Designing a minibinder against an Imm-5-like domain-containing protein

The binder covers a helical face of the target, an Imm-5-like domain-containing protein, where arginines, lysines and histidines lie among small nonpolar side chains. The starting design, 94 residues long, meets this face with its acidic second helix.

Target: MRDIRFVAEHRGGLLKKEDHCLLMNWACDCAEHVFPLYGDIKDLRVKKAISAGRDWAEGIAPVGDAIKAAREVHSAAGESTDSLFAVIARSAGHAAATAHMADHCVGAAGYALKAVRIAGKAVDEERKWQDDKLSLKVRELVLSAREMKRI

Starting binder: FFFFYILIKLKKKTKKKARKKIKRAKKKGGDPEELEAFEEEVEDLADDFEFEIEELDDRMAVAEASGDKKKMKKLLKKFKRAIKRFIRKIRRIL

Co-folded model of the target and the binder:
Amino acid sequence: MRDIRFVAEHRGGLLKKEDHCLLMNWACDCAEHVFPLYGDIKDLRVKKAISAGRDWAEGIAPVGDAIKAAREVHSAAGESTDSLFAVIARSAGHAAATAHMADHCVGAAGYALKAVRIAGKAVDEERKWQDDKLSLKVRELVLSAREMKRI
Amino acid sequence: FFFFYILIKLKKKTKKKARKKIKRAKKKGGDPEELEAFEEEVEDLADDFEFEIEELDDRMAVAEASGDKKKMKKLLKKFKRAIKRFIRKIRRIL
């Protein structure tokens, strides 16, 4: 059963639009933060997922654009034989998918931690960075969800 | 509704099979790092599958509400392809 705290009010949940947008921007922050681990990302679908998600949060693009971008970057992950790229692409896809269902933001953060582990970097330091980036308005919500999922 | 129910059943069945394989491998002295990588691969595949089904379910609900039977038929084909891809990928690693 999906956590009703991450379900938008117009779908019958508890999540206010303002907080939903904060979760989107946080998810995009988490995904983008690990892009440098790969270096030069040539597949444009990765950056397009982030821009679609942020544009949705600003109210200048519809949710459908973010959903399409998320689908396309997940396709890029499935096409790749590079495990670091695939995990980074999945993080970006979950970030954009946050526009659809907000609990995807936790998935974006989780895949970003996986990228850090694959790259041999300090996962606990990245998790602290992610938590410190949370707006105070949504911090308890996200931290409790991360605790339940152990990510 | 229909896509989501099938999603739940397939994920549960797949995770149960993966846990059984991991438990058996641990009794035979399997490498902990390899077993963890296997478990993560199963979780990644299940996550990809859930991602596709959520999107298709929403598109099907829209098509149904508008009475667009041609779109519903196309979406059902996409759903069947997603299931086949998931099963094929899981069979390669289980």

All structures and outcomes here are computed predictions, not measurements. Each mutant is compared with the parent sequence, the best design so far, and its edits are kept only if it becomes the new parent. Edits always refer to the binder.

What does D47->E do? Prediction: binding is greatly reduced. In the parent, D47 hydrogen-bonds to the target's H94 and Y111 and rests against the tyrosine. Glutamate keeps the charge and adds a methylene, but the mutant has no reliable modelled placement, so contacts cannot explain the loss.

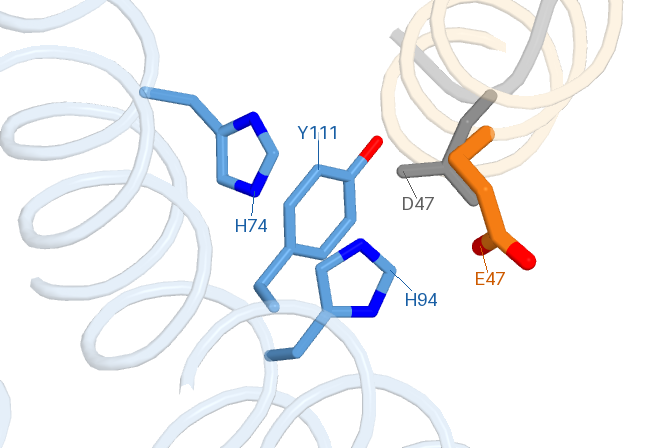
D47->E beside the target's H74, H94 and Y111, with the old side chain gray, the new one orange and target residues blue. Each close-up shows one of several predicted models, with close polar atoms joined by dashes; some don't hold up in repeat predictions, and the text doesn't count them.

How does E54->R fare? Prediction: computed binding goes down. E54 forms a salt bridge with the target's R2 and a hydrogen bond with its H104. The mutant's position is uncertain, but a positive charge is plausibly unwelcome so near R2.

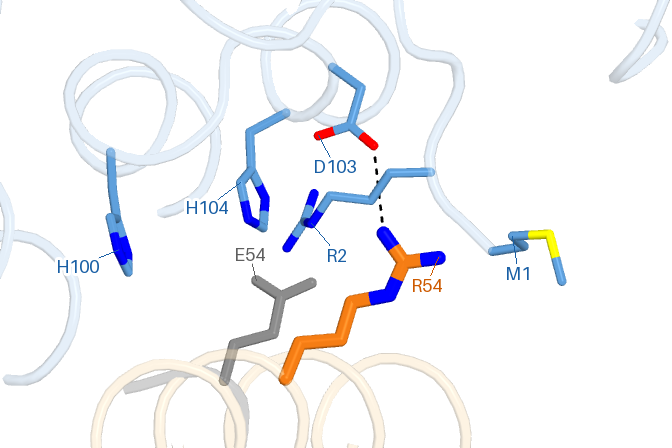
E54->R near the target's R2, H100 and H104.

What follows from D47->F? Prediction: affinity falls sharply, and no convincing complex emerges. A phenyl ring cannot accept hydrogen bonds from the target's H94 and Y111, which may contribute to the loss.

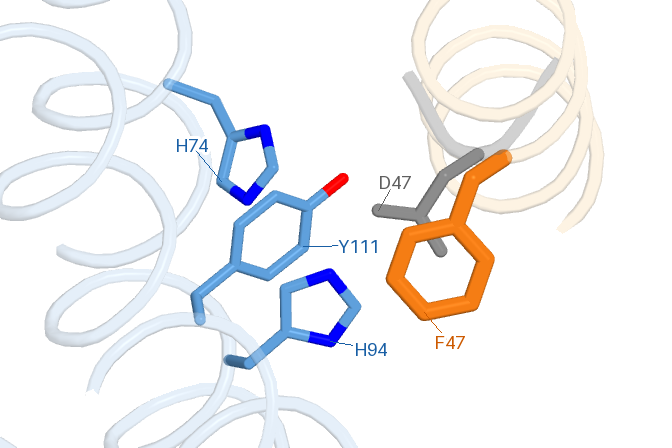
D47->F laid onto the parent's pose, with the target's H74, H94 and Y111.

What about E40->W? Prediction: the mutant is expected to be a weaker binder. E40 pairs with the target's R117, and a bulky, neutral indole cannot replace that salt bridge. Where the mutant sits is unclear.

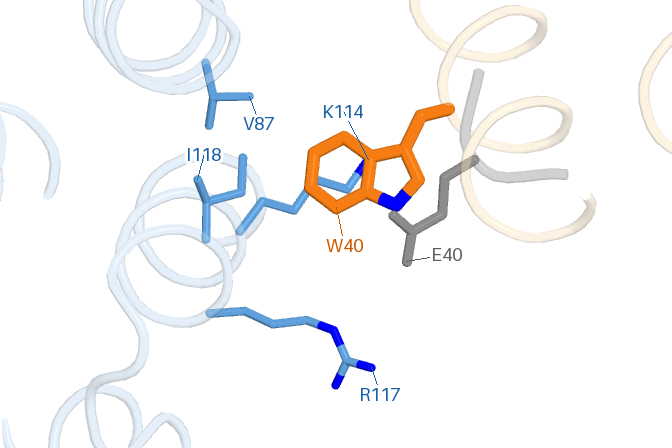
E40->W near the target's V87, K114, R117 and I118.

And E40->R? Prediction: binding is essentially unchanged. The binder shifts, and R40 hydrogen-bonds to the backbone of the target's A77 and S80 instead of pairing with R117. Binder E43 takes over from D44 as the partner of the target's K114. New contacts apparently offset the lost ones.

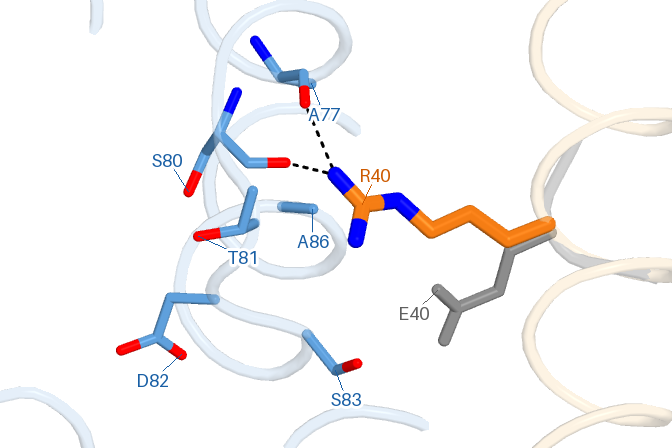
E40->R with the old binder laid onto the new pose, near the target's A77 and S80.

What is the effect of E40->V? Prediction: affinity falls, with no dependable pose. Like tryptophan, valine offers neither the original salt bridge nor arginine's substitute hydrogen bonds, suggesting that this position prefers a charged or polar side chain.

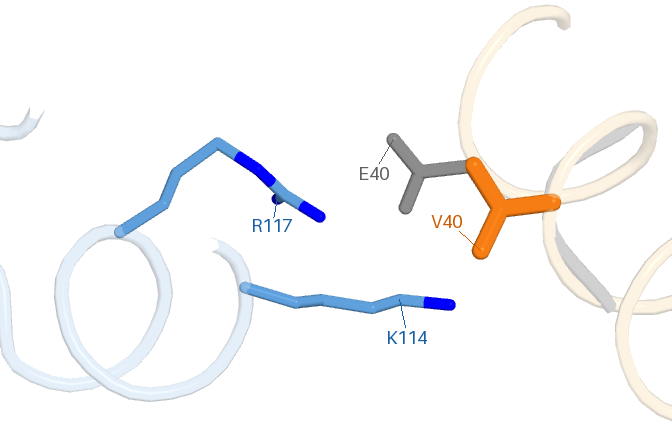
E40->V laid onto the parent's pose, with the target's K114 and R117.

What happens with D44->S, D48->L and D58->T together? Prediction: computed binding holds about level. The old aspartates form salt bridges with the target's K114, R90 and R11, respectively. In a shifted pose, S44 hydrogen-bonds to the target's H74, L48 leans on that ring, and T58 only grazes the surface. These aspartates seem replaceable when the binder can resettle.

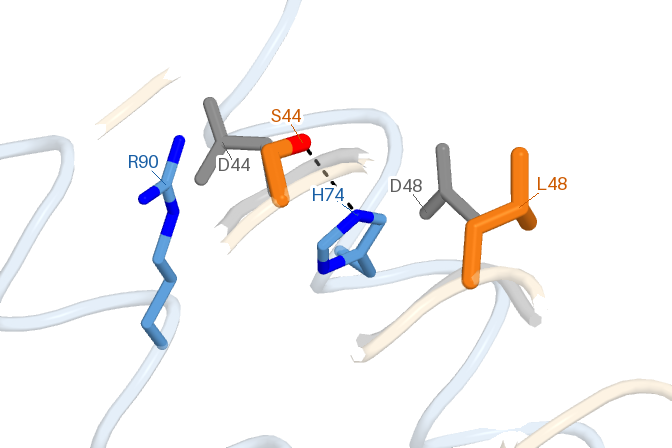
D44->S and D48->L with the old binder laid onto the new pose, beside the target's H74 and R90.

How do E40->F, D44->P and E54->D combine? Prediction: they destabilize the complex, leaving its arrangement uncertain. Phenylalanine removes the charge facing the target's R117, proline can disrupt the binder's helix, and aspartate has less reach toward the target's R2 and H104. Any of these could be responsible.

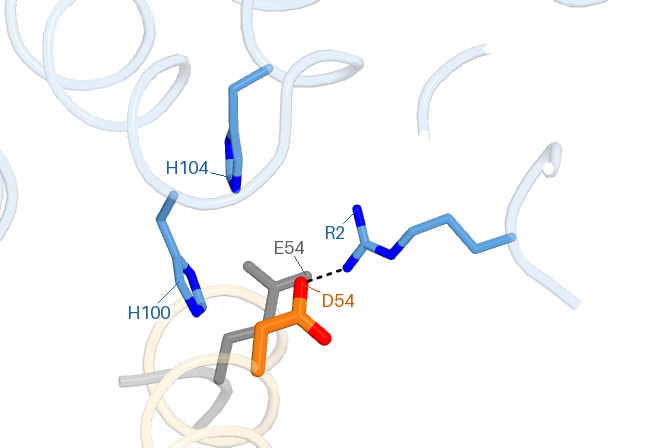
E54->D near the target's R2, H100 and H104.

What comes of E40->D, D47->E and E55->Y? Prediction: binding is improved, and this mutant becomes the parent sequence. D40 pairs with the target's K114 rather than R117, while E47 retains the hydrogen bonds to its H94 and Y111. Y55 gives up a salt bridge with the target's R71 but lies across I67, K68 and R71, whose hydrocarbon portions suit an aromatic ring. Binder E52 now pairs with that arginine. D47->E alone is strongly unfavorable, so its effect evidently depends on the accompanying edits.

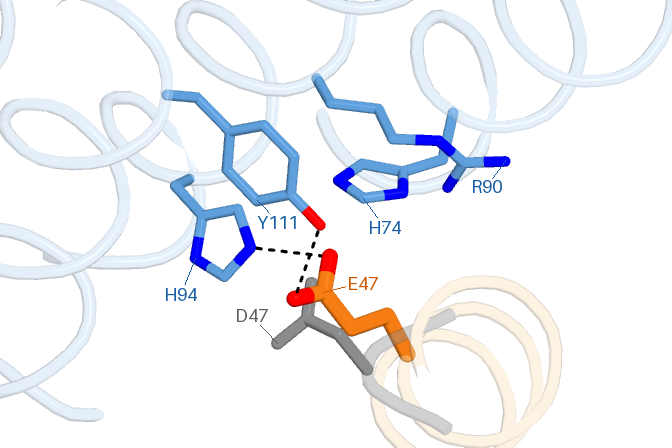
D47->E among the target's H74, R90, H94 and Y111.

What do E43->F, D44->E and D48->Q do to this parent? Prediction: computed binding goes down. E44 preserves a salt bridge with the target's R90, but Q48 loses its own, and F43 finds no lasting partner where E43 brushed the target's Y111. Binder Y55 also slips off the target's I67. The cost cannot be assigned to one edit.

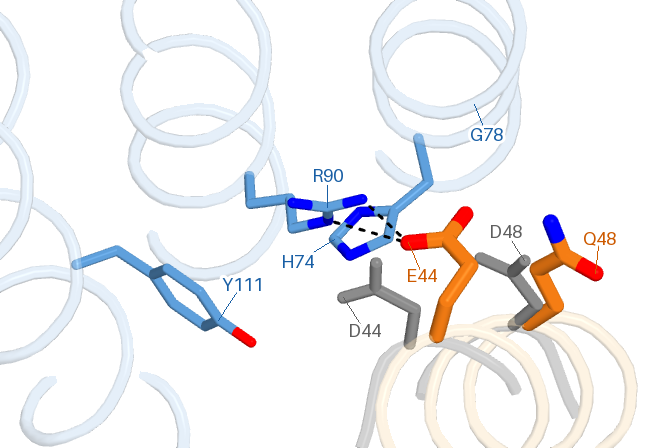
D44->E and D48->Q near the target's H74, G78, R90 and Y111.

Does F4->L, in the binder's first helix, make a difference? Prediction: affinity rises, and L4 is carried into the new parent. Phenylalanine touches the target's H100 and M101, whereas the smaller leucine keeps only H100. The contacts do not account for the gain.

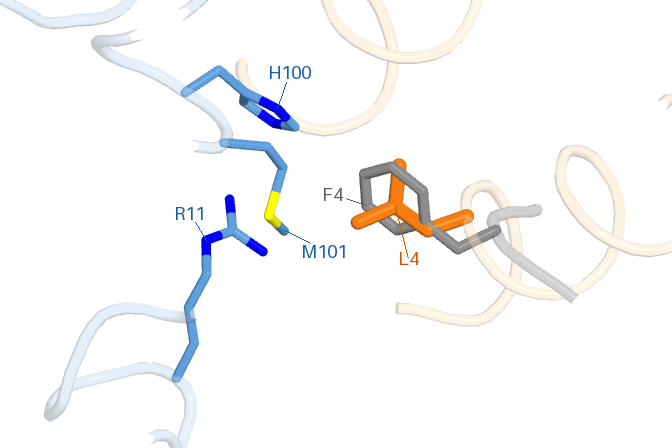
F4->L near the target's R11, H100 and M101.

What is the result of F51->L, E52->N and D57->S? Prediction: the mutant is expected to be a much weaker binder. F51 nestles among the target's R71, H74, H94, A97 and H104; L51 reaches only R71 and A97. N52 settles against R71, and S57 loses the aspartate's links to the target's R11 and H100. The binder shifts, breaking E47's hydrogen bonds to the target's H94 and Y111. An underfilled central site may be part of the cause.

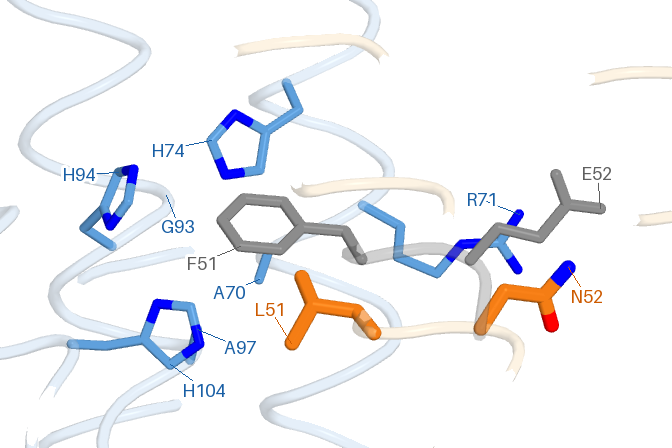
F51->L and E52->N near the target's R71, H74, H94, A97 and H104.

How about E47->L, D48->P and F51->M? Prediction: they strongly destabilize the complex. In an altered pose, L47 touches the target's H74, H94 and H104 but cannot reproduce glutamate's hydrogen bonds. P48 meets the target's H74, which D48 only skimmed, and may distort the helix. M51 lies against the target's I67, A70, R71 and A97, away from the histidines that F51 touched. The edits' separate effects are unresolved.

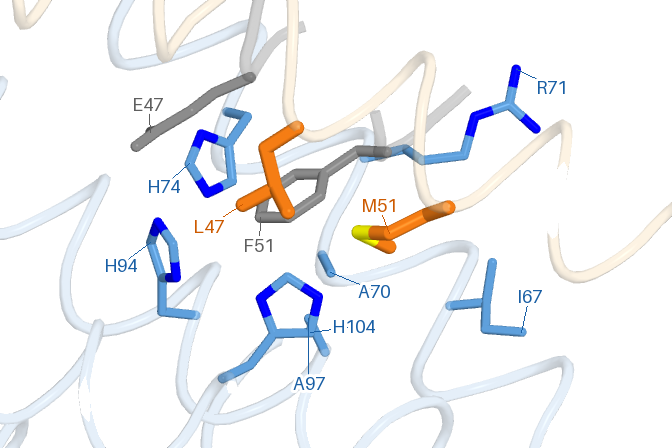
F51->M and E47->L near the target's I67, R71, H74, H94 and A97.

What does D44->G change? Prediction: affinity stays about the same, so the parent stands. Glycine gives up the salt bridge with the target's R90, but binder E47 picks it up, which probably compensates.

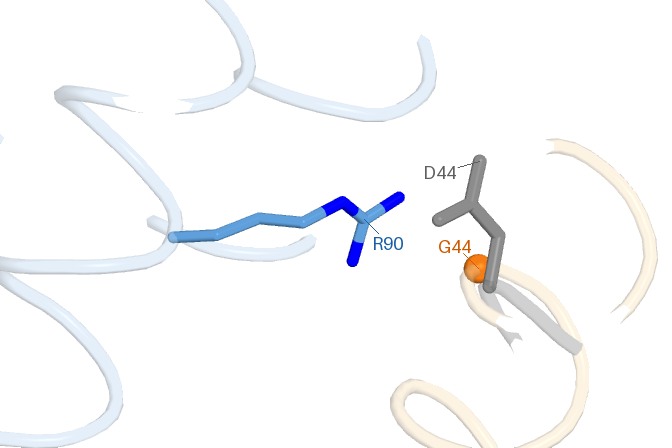
D44->G beside the target's R90.

Where do E47->I, D48->N and Y55->N lead? Prediction: computed binding drops steeply, and the mutant cannot be placed with confidence. Isoleucine cannot hydrogen-bond to the target's H94 and Y111, and N55 lacks the ring that covers its I67, K68 and R71. Either loss might outweigh changing the lightly engaged D48.

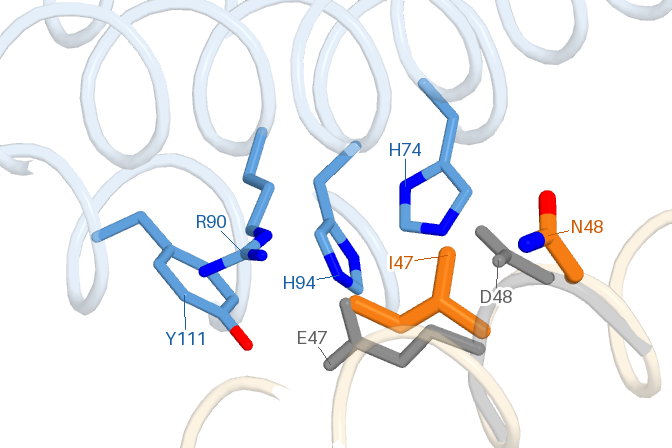
E47->I and D48->N near the target's H74, R90, H94 and Y111.

What does E52->D do alone? Prediction: binding is effectively unchanged, and the edit is set aside. D52 forms a salt bridge with the target's R71, which E52 hardly reaches in this parent. An added ion pair need not help, perhaps because both charges must shed water to meet.

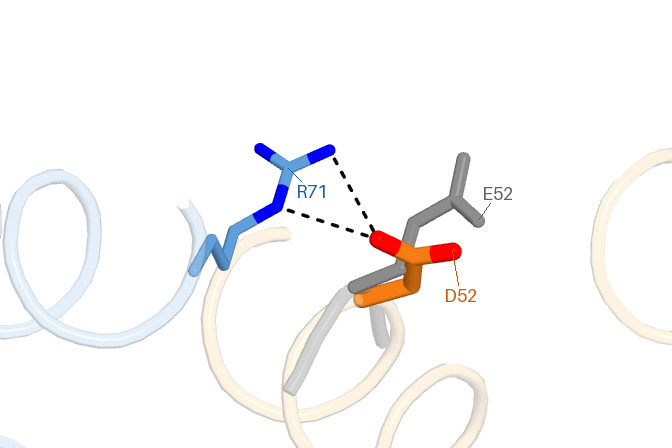
E52->D beside the target's R71.

What if D48->N, F51->M and E52->D come together? Prediction: they stabilize the complex, and all pass into the parent sequence. N48 hydrogen-bonds to the target's R90, and D52 again pairs with its R71. Flexible M51 keeps phenylalanine's contacts with the target's R71, H74, H94 and A97, losing H104. Each edit has appeared in a level or weaker mutant, so the credit belongs to the combination.

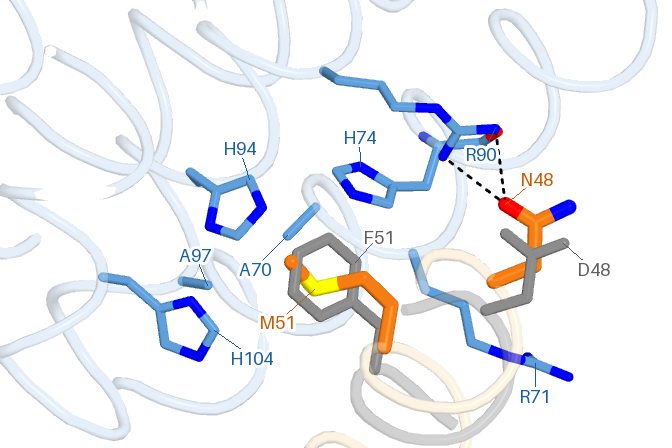
F51->M and D48->N near the target's R71, H74, R90, H94 and A97.

What do K15->R, D44->G and E54->V bring? Prediction: computed binding goes up, and the edits are kept. Neither residue at binder position 15 holds a steady contact. V54 abandons the salt bridge to the target's R2 and hydrogen bonds to its H100 and H104, but stays against I67 and H100, a reasonable setting for a small hydrophobe. Binder E47 again takes over the target's R90 from D44, while binder E36 and D40 gain salt bridges to the target's R117 and K114. No single edit can be credited.

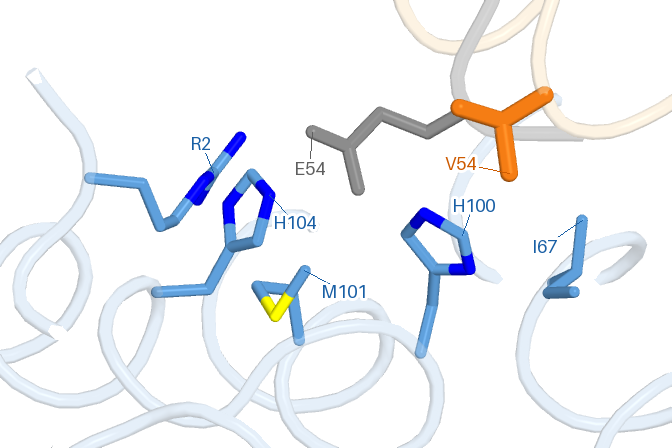
E54->V near the target's R2, I67, H100 and H104.

This last mutant is the best design overall, with a confidently modelled interface and predicted binding far stronger than at the start.

Final binder: FFFLYILIKLKKKTRKKARKKIKRAKKKGGDPEELEAFEDEVEGLAENFEMDIVYLDDRMAVAEASGDKKKMKKLLKKFKRAIKRFIRKIRRIL

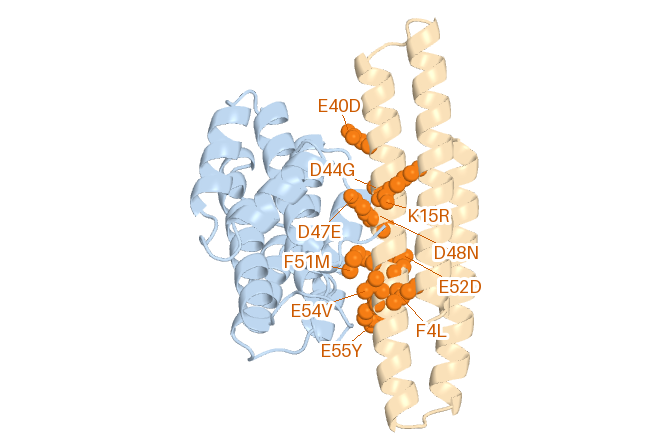
The final complex, with the target pale blue, the binder pale orange and side chains that differ from the start as orange spheres.

The predictions favor a binder helix that combines acidic anchors with a nonpolar patch. Binder position 47 calls for a carboxylate facing the target's H94 and Y111, with glutamate also reaching R90 in the final setting. Methionine or phenylalanine at 51 fills the site by the target's R71, H74 and A97, while binder V54 and Y55 cover the area around the target's I67. Around these, acids at binder positions 36 and 40 meet the target's K114 and R117, and binder N48, E50 and D52 engage the target's R90, H104 and R71, respectively. Position 44 can do without a side chain.

The predictions disfavor hydrophobic residues at 40 or 47 and arginine at 54. Proline in the binding helix and leucine at 51 also warrant caution, though they appear only alongside other edits. Even a conservative edit is best judged together with its neighbors.